# Reading a minibinder interface with a DUF3606 protein

Target, a DUF3606 domain-containing protein from Alphaproteobacteria: MYAIKIIPNKRKMDDWFLYRDPDELVVQCWNEKEDAENFMKRLNYDLCEITEDIPESAIRRYNEKRNTVKKD

Starting minibinder, 82 residues: NSPKSLAIMKRLLSEAKRELAKLGASKEAKIGLGFIADVIDGEFSLRQQKSMSDYVVNKVKSKKEKKILMKYLKLIIKEKNN

This is the structural model for those sequences.
Amino acid sequence: MYAIKIIPNKRKMDDWFLYRDPDELVVQCWNEKEDAENFMKRLNYDLCEITEDIPESAIRRYNEKRNTVKKD
Amino acid sequence: NSPKSLAIMKRLLSEAKRELAKLGASKEAKIGLGFIADVIDGEFSLRQQKSMSDYVVNKVKSKKEKKILMKYLKLIIKEKNN
């Protein structure tokens, strides 16, 4: 599982956030690294990188939001 | 945090989202909303509070969007620490 790390200040590389979906506001996750990389290019933010270091709670919230949207 | 505090913070986040949507929320403001959501359900640190404020000040161009993001960031941090 992959996510995008946002680094707001290049002088503070340890101060980062995980990118969140703007509609559901949960951490956006990808199963495939290439899909995350392609999204990161489209995001076009100054300093970001792909990470696998995702809290289990964030992955759970992402999966729950996907299930809620599809469950009609 | 208590279920009551969580409900308050989620309501505040929804308010921030609606106010920004009225302005046609910029990409940077949408990312800023994500940072506020991280306060609610992320592993939040004091270092991350400062980085969120720095992002809003430096990357969000609209004065109105900055004001909204800073208002709700402060309210949600206050409720988180309550």

The target site consists mostly of loops, mixing aromatic residues (Phe17, Tyr19, Tyr45) with charged ones (Asp15, Arg20, Asp46). Three binder helices reach it: helix 1 near target Asp23 and Leu25, helix 2 along target Phe17, Tyr19 and Arg20, and helix 3 beside target Pro8 and Asp15. All structures and outcomes here are computed predictions, not laboratory measurements.

Each variant is made from, and compared with, the parent sequence, meaning the best design so far. Mutations always refer to the binder.

## The middle of helix 2

Problem: What does A37M, which lengthens a small helix 2 side chain, do to predicted binding?

Solution: Predicted binding is weaker. Binder Ala37 rests against target Arg20, whereas the methionine variant cannot be placed reliably on the target. Space beside the arginine may be limited, though no dependable structure shows a clash.

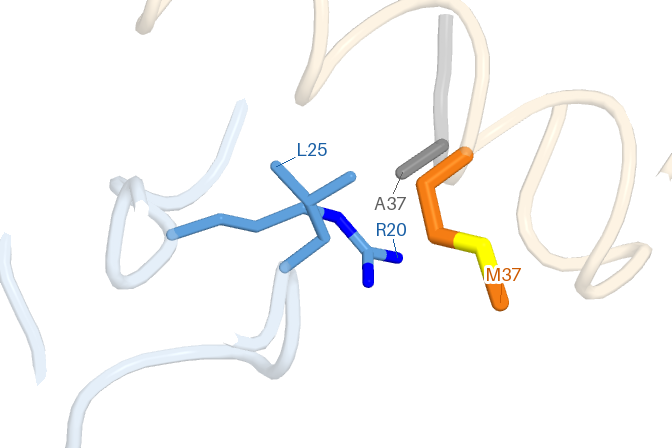
A37M beside target Arg20 and Leu25, with the old side chain gray, the new one orange and target residues blue. Dashes in these pictures mark polar contacts in a single prediction; a bond that most other predictions lack is treated as absent in the text.

Problem: How does helix 2 respond to F35L together with A37N?

Solution: The result is a large predicted loss. In the parent, Phe35 contacts target Ile6 and Phe17, and Ala37 meets target Arg20. The variant has no trustworthy bound model. Removing the aromatic ring, putting a larger polar group at position 37, or both could be responsible.

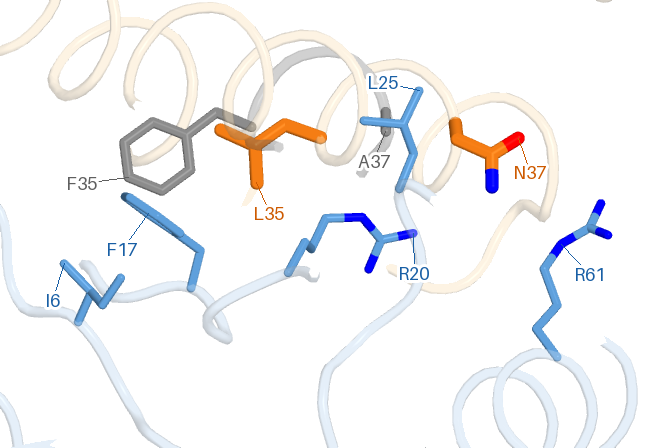
F35L and A37N with target Ile6, Phe17, Arg20, Leu25 and Arg61.

Problem: L33Y places an aromatic ring on helix 2. How does it fare?

Solution: It underperforms badly in silico. Binder Leu33 only grazes target Leu25, and with tyrosine the docking becomes uncertain. So light a contact does not explain so large an effect. The starting design remains the parent sequence.

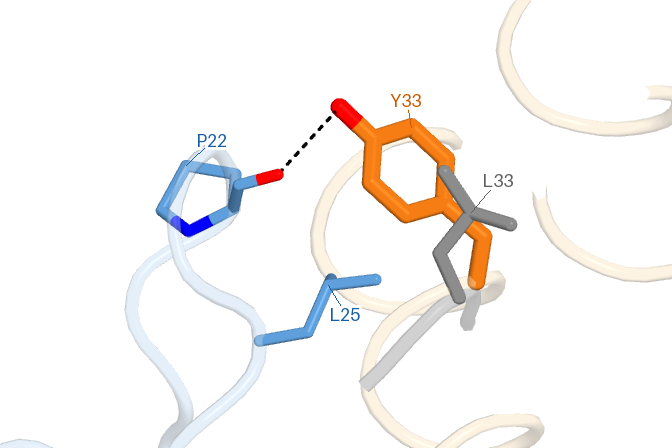
L33Y near target Pro22 and Leu25.

## Helix 3 and the loop before it

Problem: S51V exchanges a hydroxyl for a branched hydrophobic group on helix 3. What follows?

Solution: Predicted binding is stronger, and S51V enters the parent sequence. Binder Ser51 hydrogen-bonds to target Asp15, while valine nestles against target Pro8, Asp15 and Trp16. Binder Phe44 also gains contact with target Leu18 and Val27. The added packing plausibly outweighs the lost hydrogen bonds, including one from binder Gln48 to the target Trp16 backbone.

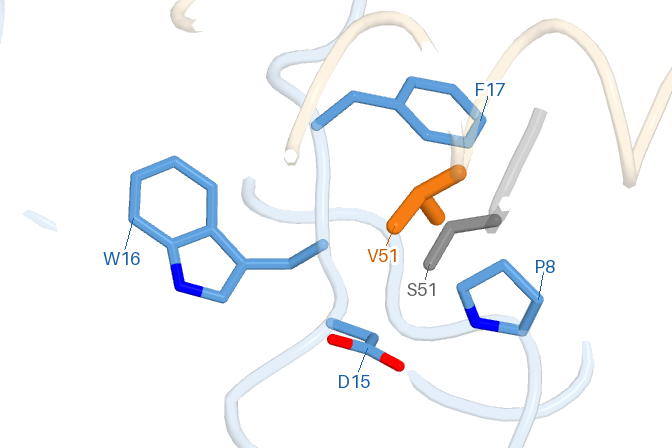
S51V among target Pro8, Asp15, Trp16 and Phe17.

Problem: One helical turn away, what is the effect of Q48F?

Solution: It is computed to be strongly unfavorable. Binder Gln48 lies against target Trp16, but phenylalanine meets target Asp15 instead. Binder Met52 loses target Phe17, and binder Lys50 approaches the similarly charged target Lys12. These surrounding changes may matter more than the ring itself.

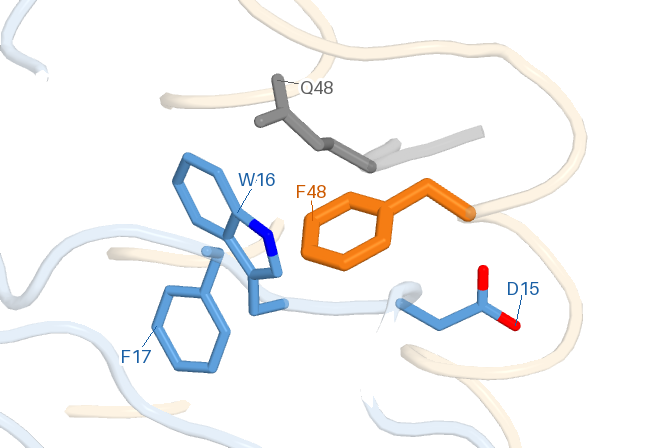
Q48F with target Asp15, Trp16 and Phe17.

Problem: F44Y adds a hydroxyl to a ring in the binder's loop. What happens?

Solution: Predicted binding is much weaker. Binder Phe44 touches target Leu18 and Val27, whereas tyrosine keeps no consistent contact, and binder Gln48 and Val51 both lose target Trp16. A polar hydroxyl may be poorly suited to those aliphatic partners.

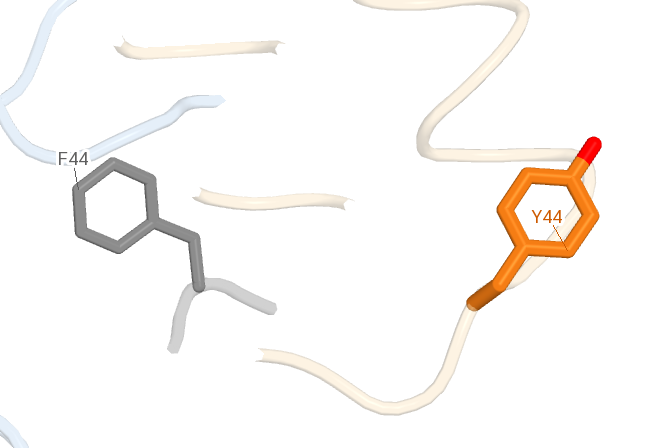
F44Y, with the old binder laid onto the new pose and no target residue close enough to draw.

## Helices 1 and 2

Problem: What comes of pairing K17I in helix 1 with I36L in helix 2?

Solution: The pair brings a large predicted loss, with no reliable complex. Binder Lys17 hydrogen-bonds to the backbone of target Asp23, which an isoleucine side chain cannot do. Binder Ile36 has no lasting target contact, but replacing it could affect the binder's own fold, so the cause stays open.

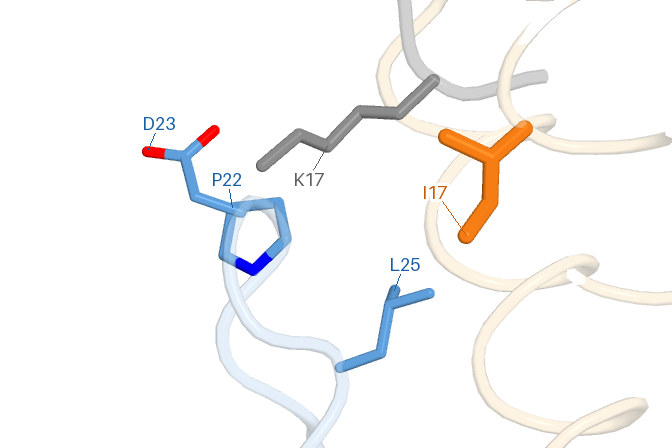
K17I near target Pro22, Asp23 and Leu25.

Problem: How do K27M, I31G, L33V and G34A perform together on helix 2?

Solution: They underperform by a wide margin in silico, leaving the binding mode unresolved. In the parent, Lys27 hydrogen-bonds to the target Asn44 backbone, Ile31 contacts target Phe17 and Tyr45, Leu33 meets target Leu25, and Gly34 skims target Arg20 and Leu25. Glycine at 31 removes hydrophobic surface and may loosen the helix, but no mutation can be singled out.

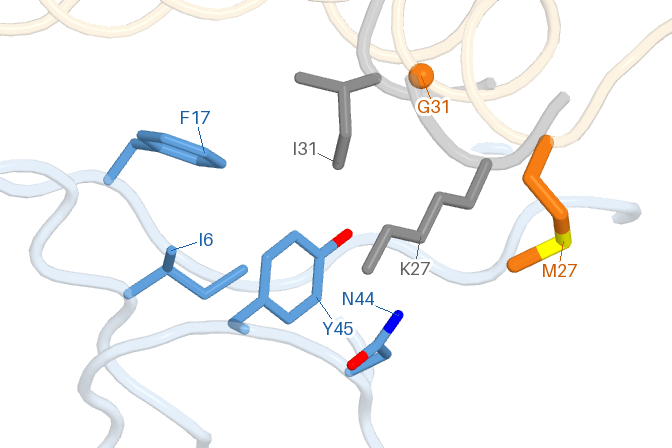
K27M and I31G with target Ile6, Phe17, Asn44 and Tyr45.

## The contact face of helix 3

Problem: What happens when Q48F is combined with Y55M?

Solution: The combination gives a predicted gain, and both mutations join Val51 in the parent sequence. Position 48 again trades target Trp16 for Asp15. Binder Tyr55 lies against target Pro8, Phe17 and Tyr45, while methionine contacts target Asn9. On helix 2, binder Lys27 gains target Leu43 and binder Ile31 gains target Tyr19. Since Q48F alone is unfavorable in the same parent, Y55M makes the difference here, perhaps because its flexible side chain lets the helices settle differently.

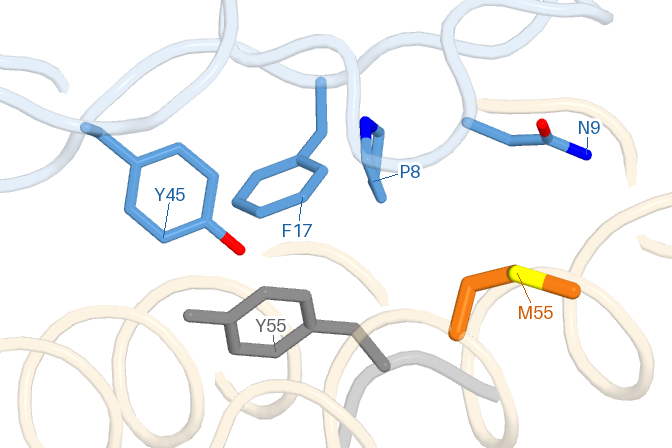
Y55M among target Pro8, Asn9, Phe17 and Tyr45.

Problem: In this background, what does restoring serine through V51S do?

Solution: Predicted binding is essentially unchanged, and the parent keeps Val51. The valine no longer has a stable target contact, and serine only brushes target Lys12 and Asp15. Valine's earlier advantage apparently depends on packing that this parent lacks.

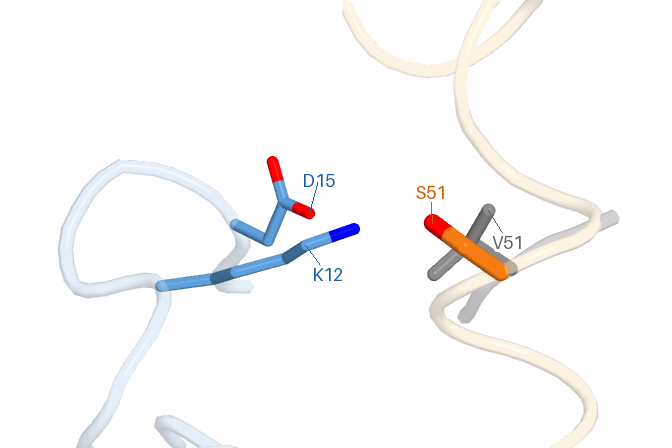
V51S beside target Lys12 and Asp15.

## Around target Arg20

Problem: G34K adds a positive charge to helix 2, and D41Y removes a negative one. What is their joint effect?

Solution: They are computed to be highly unfavorable, and no convincing bound arrangement emerges. Binder Asp41 forms salt bridges with target Arg20 and Arg61, which tyrosine cannot replace. Binder Gly34 sits just within reach of target Arg20, where lysine could add crowding and repulsion. Either mutation might suffice.

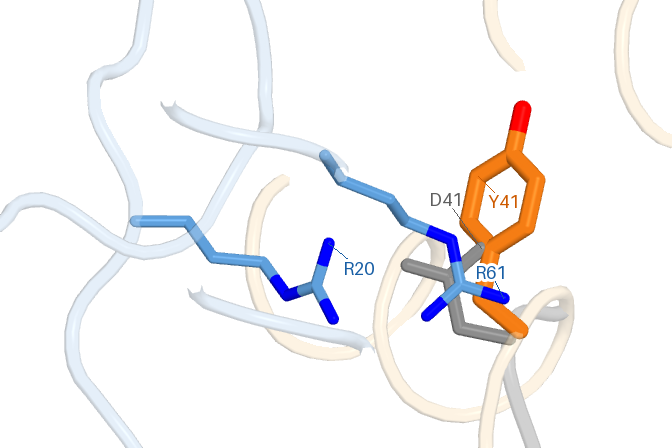
D41Y near target Arg20 and Arg61, with the variant laid onto the earlier design's pose.

Problem: How does D41E, which keeps the charge, fare alongside the helix 3 reversion F48Q?

Solution: Predicted binding is far weaker. The parent's Asp41 bridges target Arg20 and Arg61, and its Phe48 touches target Asp15, but the variant's contacts cannot be assigned with confidence. Glutamate's extra length might spoil the salt-bridge geometry, although its effect cannot be separated from the reversion.

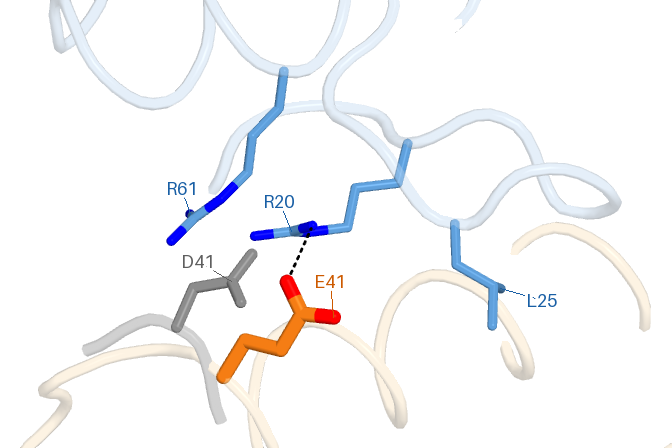
D41E with target Arg20, Leu25 and Arg61.

Problem: What does a branched side chain do at position 37, as in A37L?

Solution: It causes a large predicted loss. Leucine contacts target Arg20 as alanine does, but the binder shifts. Despite some new contacts, binder Leu13 leaves target Leu25, and binder Lys17 and Lys27 lose their hydrogen bonds to the backbones of target Asp23 and Leu43. Together with the methionine and asparagine variants, this suggests that position 37 needs to stay small.

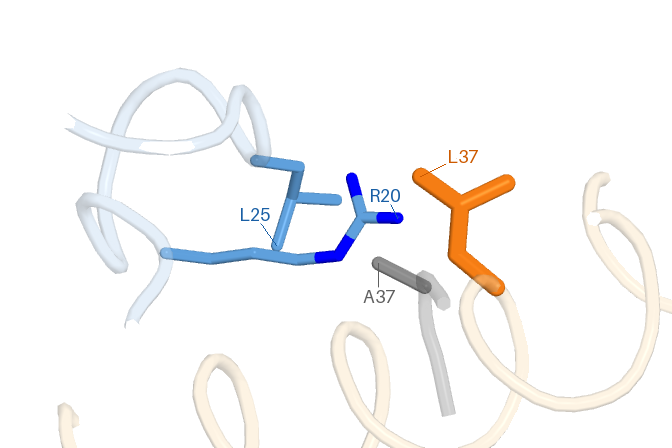
A37L beside target Arg20 and Leu25.

## Across helices 2 and 3 and their connecting loop

Problem: M55D puts a short acidic side chain on helix 3. How does it compare?

Solution: It outperforms the parent in silico and is carried forward. Binder Met55 simply rests against target Asn9. Aspartate keeps that contact, adds a hydrogen bond to it and forms a salt bridge with target Lys12. This polar match probably explains the gain, possibly helped by new packing of binder Glu28 against target Tyr45 and binder Val51 against target Lys12.

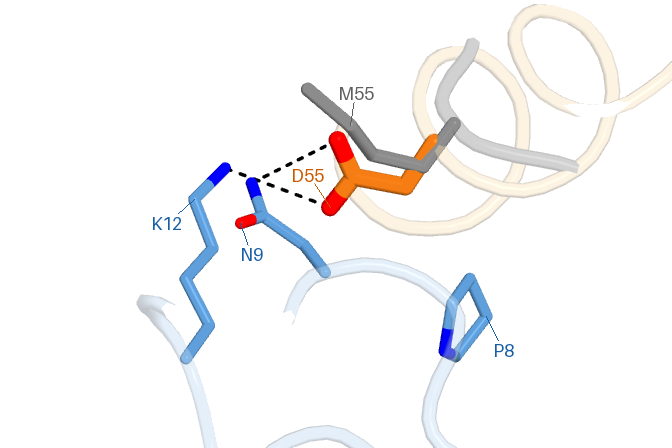
M55D with target Pro8, Asn9 and Lys12.

Problem: What does an acid do on helix 2, in G34E?

Solution: Predicted binding is much weaker. Binder Gly34 makes only glancing contact with target Arg20 and Leu25, and the glutamate variant finds no dependable placement. Its charge should suit the arginine, so lack of room is a likelier explanation.

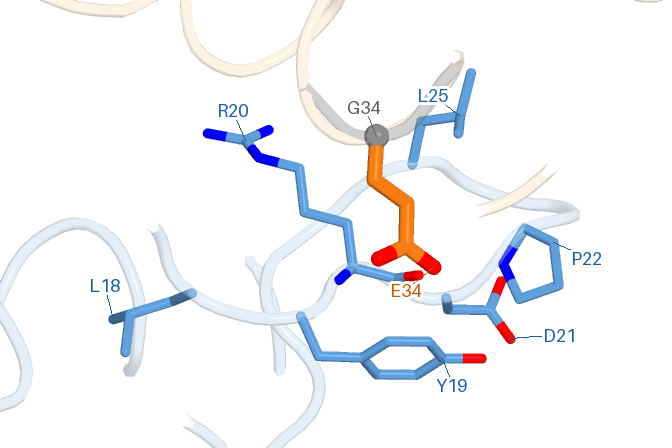
G34E near target Leu18, Tyr19, Arg20, Asp21, Pro22 and Leu25, with the variant laid onto the earlier design's pose.

Problem: K27W, I31F, G34V and D41Y make helix 2 bulkier and more hydrophobic. What is the outcome?

Solution: The set is computed to be strongly unfavorable. Binder Trp27 touches target Leu43 but lacks lysine's hydrogen bonds to the target Leu43 and Asn44 backbones. Binder Phe31 keeps most of isoleucine's partners but loses target Phe17, while binder Val34 gains packing against target Phe17, Tyr19 and Arg20. Binder Tyr41 gives up the salt bridges to target Arg20 and Arg61. The new nonpolar contact seems not to repay the lost polar bonds, though individual effects are unknown.

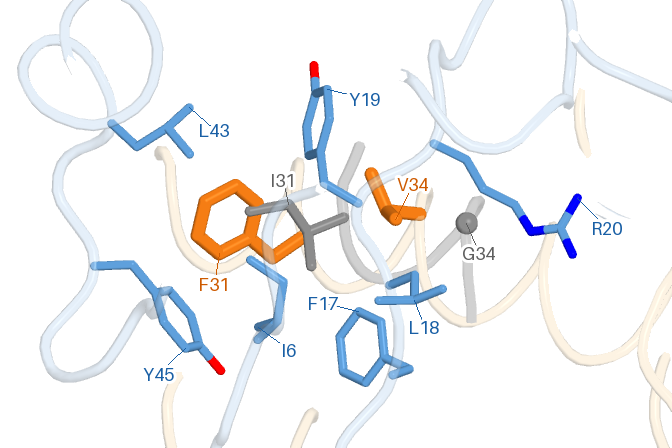
I31F and G34V among target Ile6, Phe17, Tyr19, Arg20, Leu43 and Tyr45.

Problem: What results from D38G and I40V in helix 2, combined with F48Q and V51S in helix 3?

Solution: There is a predicted gain, and all four mutations pass into the parent sequence. Binder Ser51 hydrogen-bonds to target Lys12 and Asp15, where valine only leans on the lysine. Binder Gly38 loses aspartate's salt bridge to target Arg20, but binder Glu43 forms one. Binder Gln48 touches target Asp15 more lightly than phenylalanine does, and neither residue at position 40 steadily engages the target. Target Phe17 exchanges binder Met52 for Phe44. The rearranged polar contacts may help, but no single mutation earns the credit.

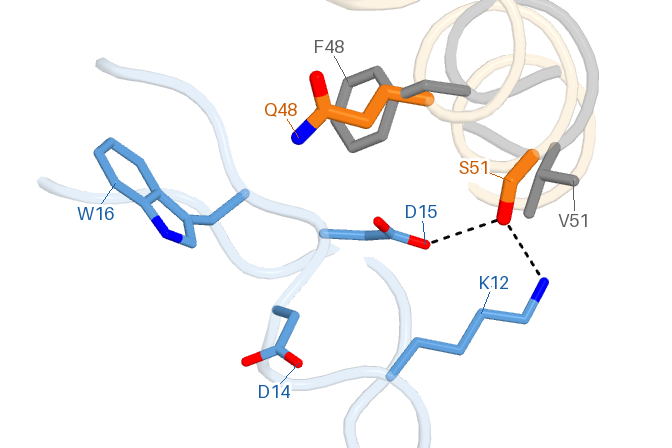
V51S and F48Q with target Lys12, Asp14, Asp15 and Trp16.

Problem: E43M removes a charge from the binder's connecting loop. What changes?

Solution: Predicted binding stays about level, and the parent retains Glu43. The salt bridge to target Arg20 gives way to faint methionine contacts with target Arg20 and Pro55. That bridge may be dispensable because binder Asp41 already pairs with the same arginine.

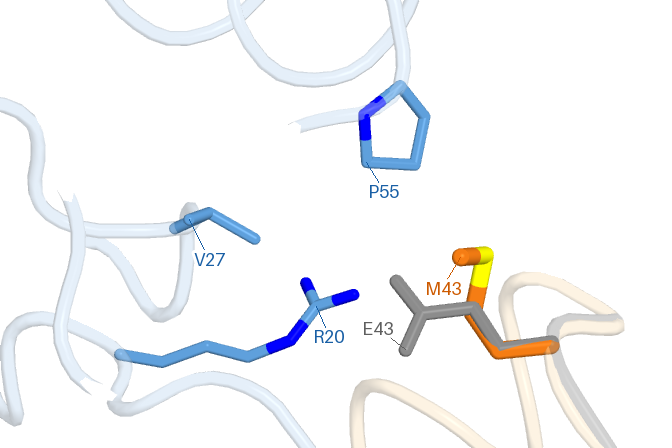
E43M near target Arg20, Val27 and Pro55.

## The whole interface

The best design overall is the variant made with D38G, I40V, F48Q and V51S: NSPKSLAIMKRLLSEAKRELAKLGASKEAKIGLGFIAGVVDGEFSLRQQKSMSDDVVNKVKSKKEKKILMKYLKLIIKEKNN

Its predicted binding is far stronger than that of the start, and its interface is modelled with confidence. Positions 48 and 51 have returned to their starting residues, leaving D38G, I40V and Y55D as the net changes.

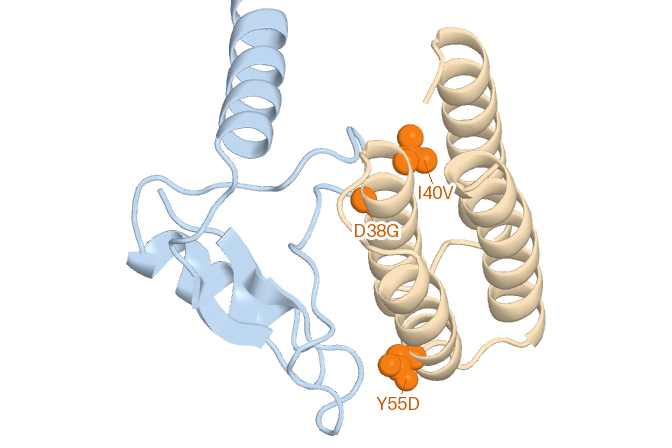
The final complex, with the target pale blue, the binder pale orange and side chains that differ from the start as orange spheres.

For this target, the predictions favor hydrophobic packing flanked by well-matched polar groups. Binder Ile31, Phe35 and Phe44 cover target Phe17, with Ile31 also reaching target Tyr19, Leu43 and Tyr45, while binder Leu13 and Leu33 meet target Leu25. Binder Asp41 pairs with target Arg20 and Arg61, and a short acid at 55 suits target Asn9 and Lys12. Binder Lys17 and Lys27 donate hydrogen bonds to the target backbone, and binder Arg47 and Lys59 complement target Asp15 and Asp46.

The predictions also favor keeping glycine at binder position 34 and alanine at 37. Preferences at 48 and 51 appear to depend on their neighbors, while position 43 accepts glutamate or methionine. The models disfavor added bulk at 34 or 37, tyrosine at 33 or 44, and the combinations that replace binder Lys17, Lys27, Ile31, Phe35 or Asp41, although none of those five is changed on its own.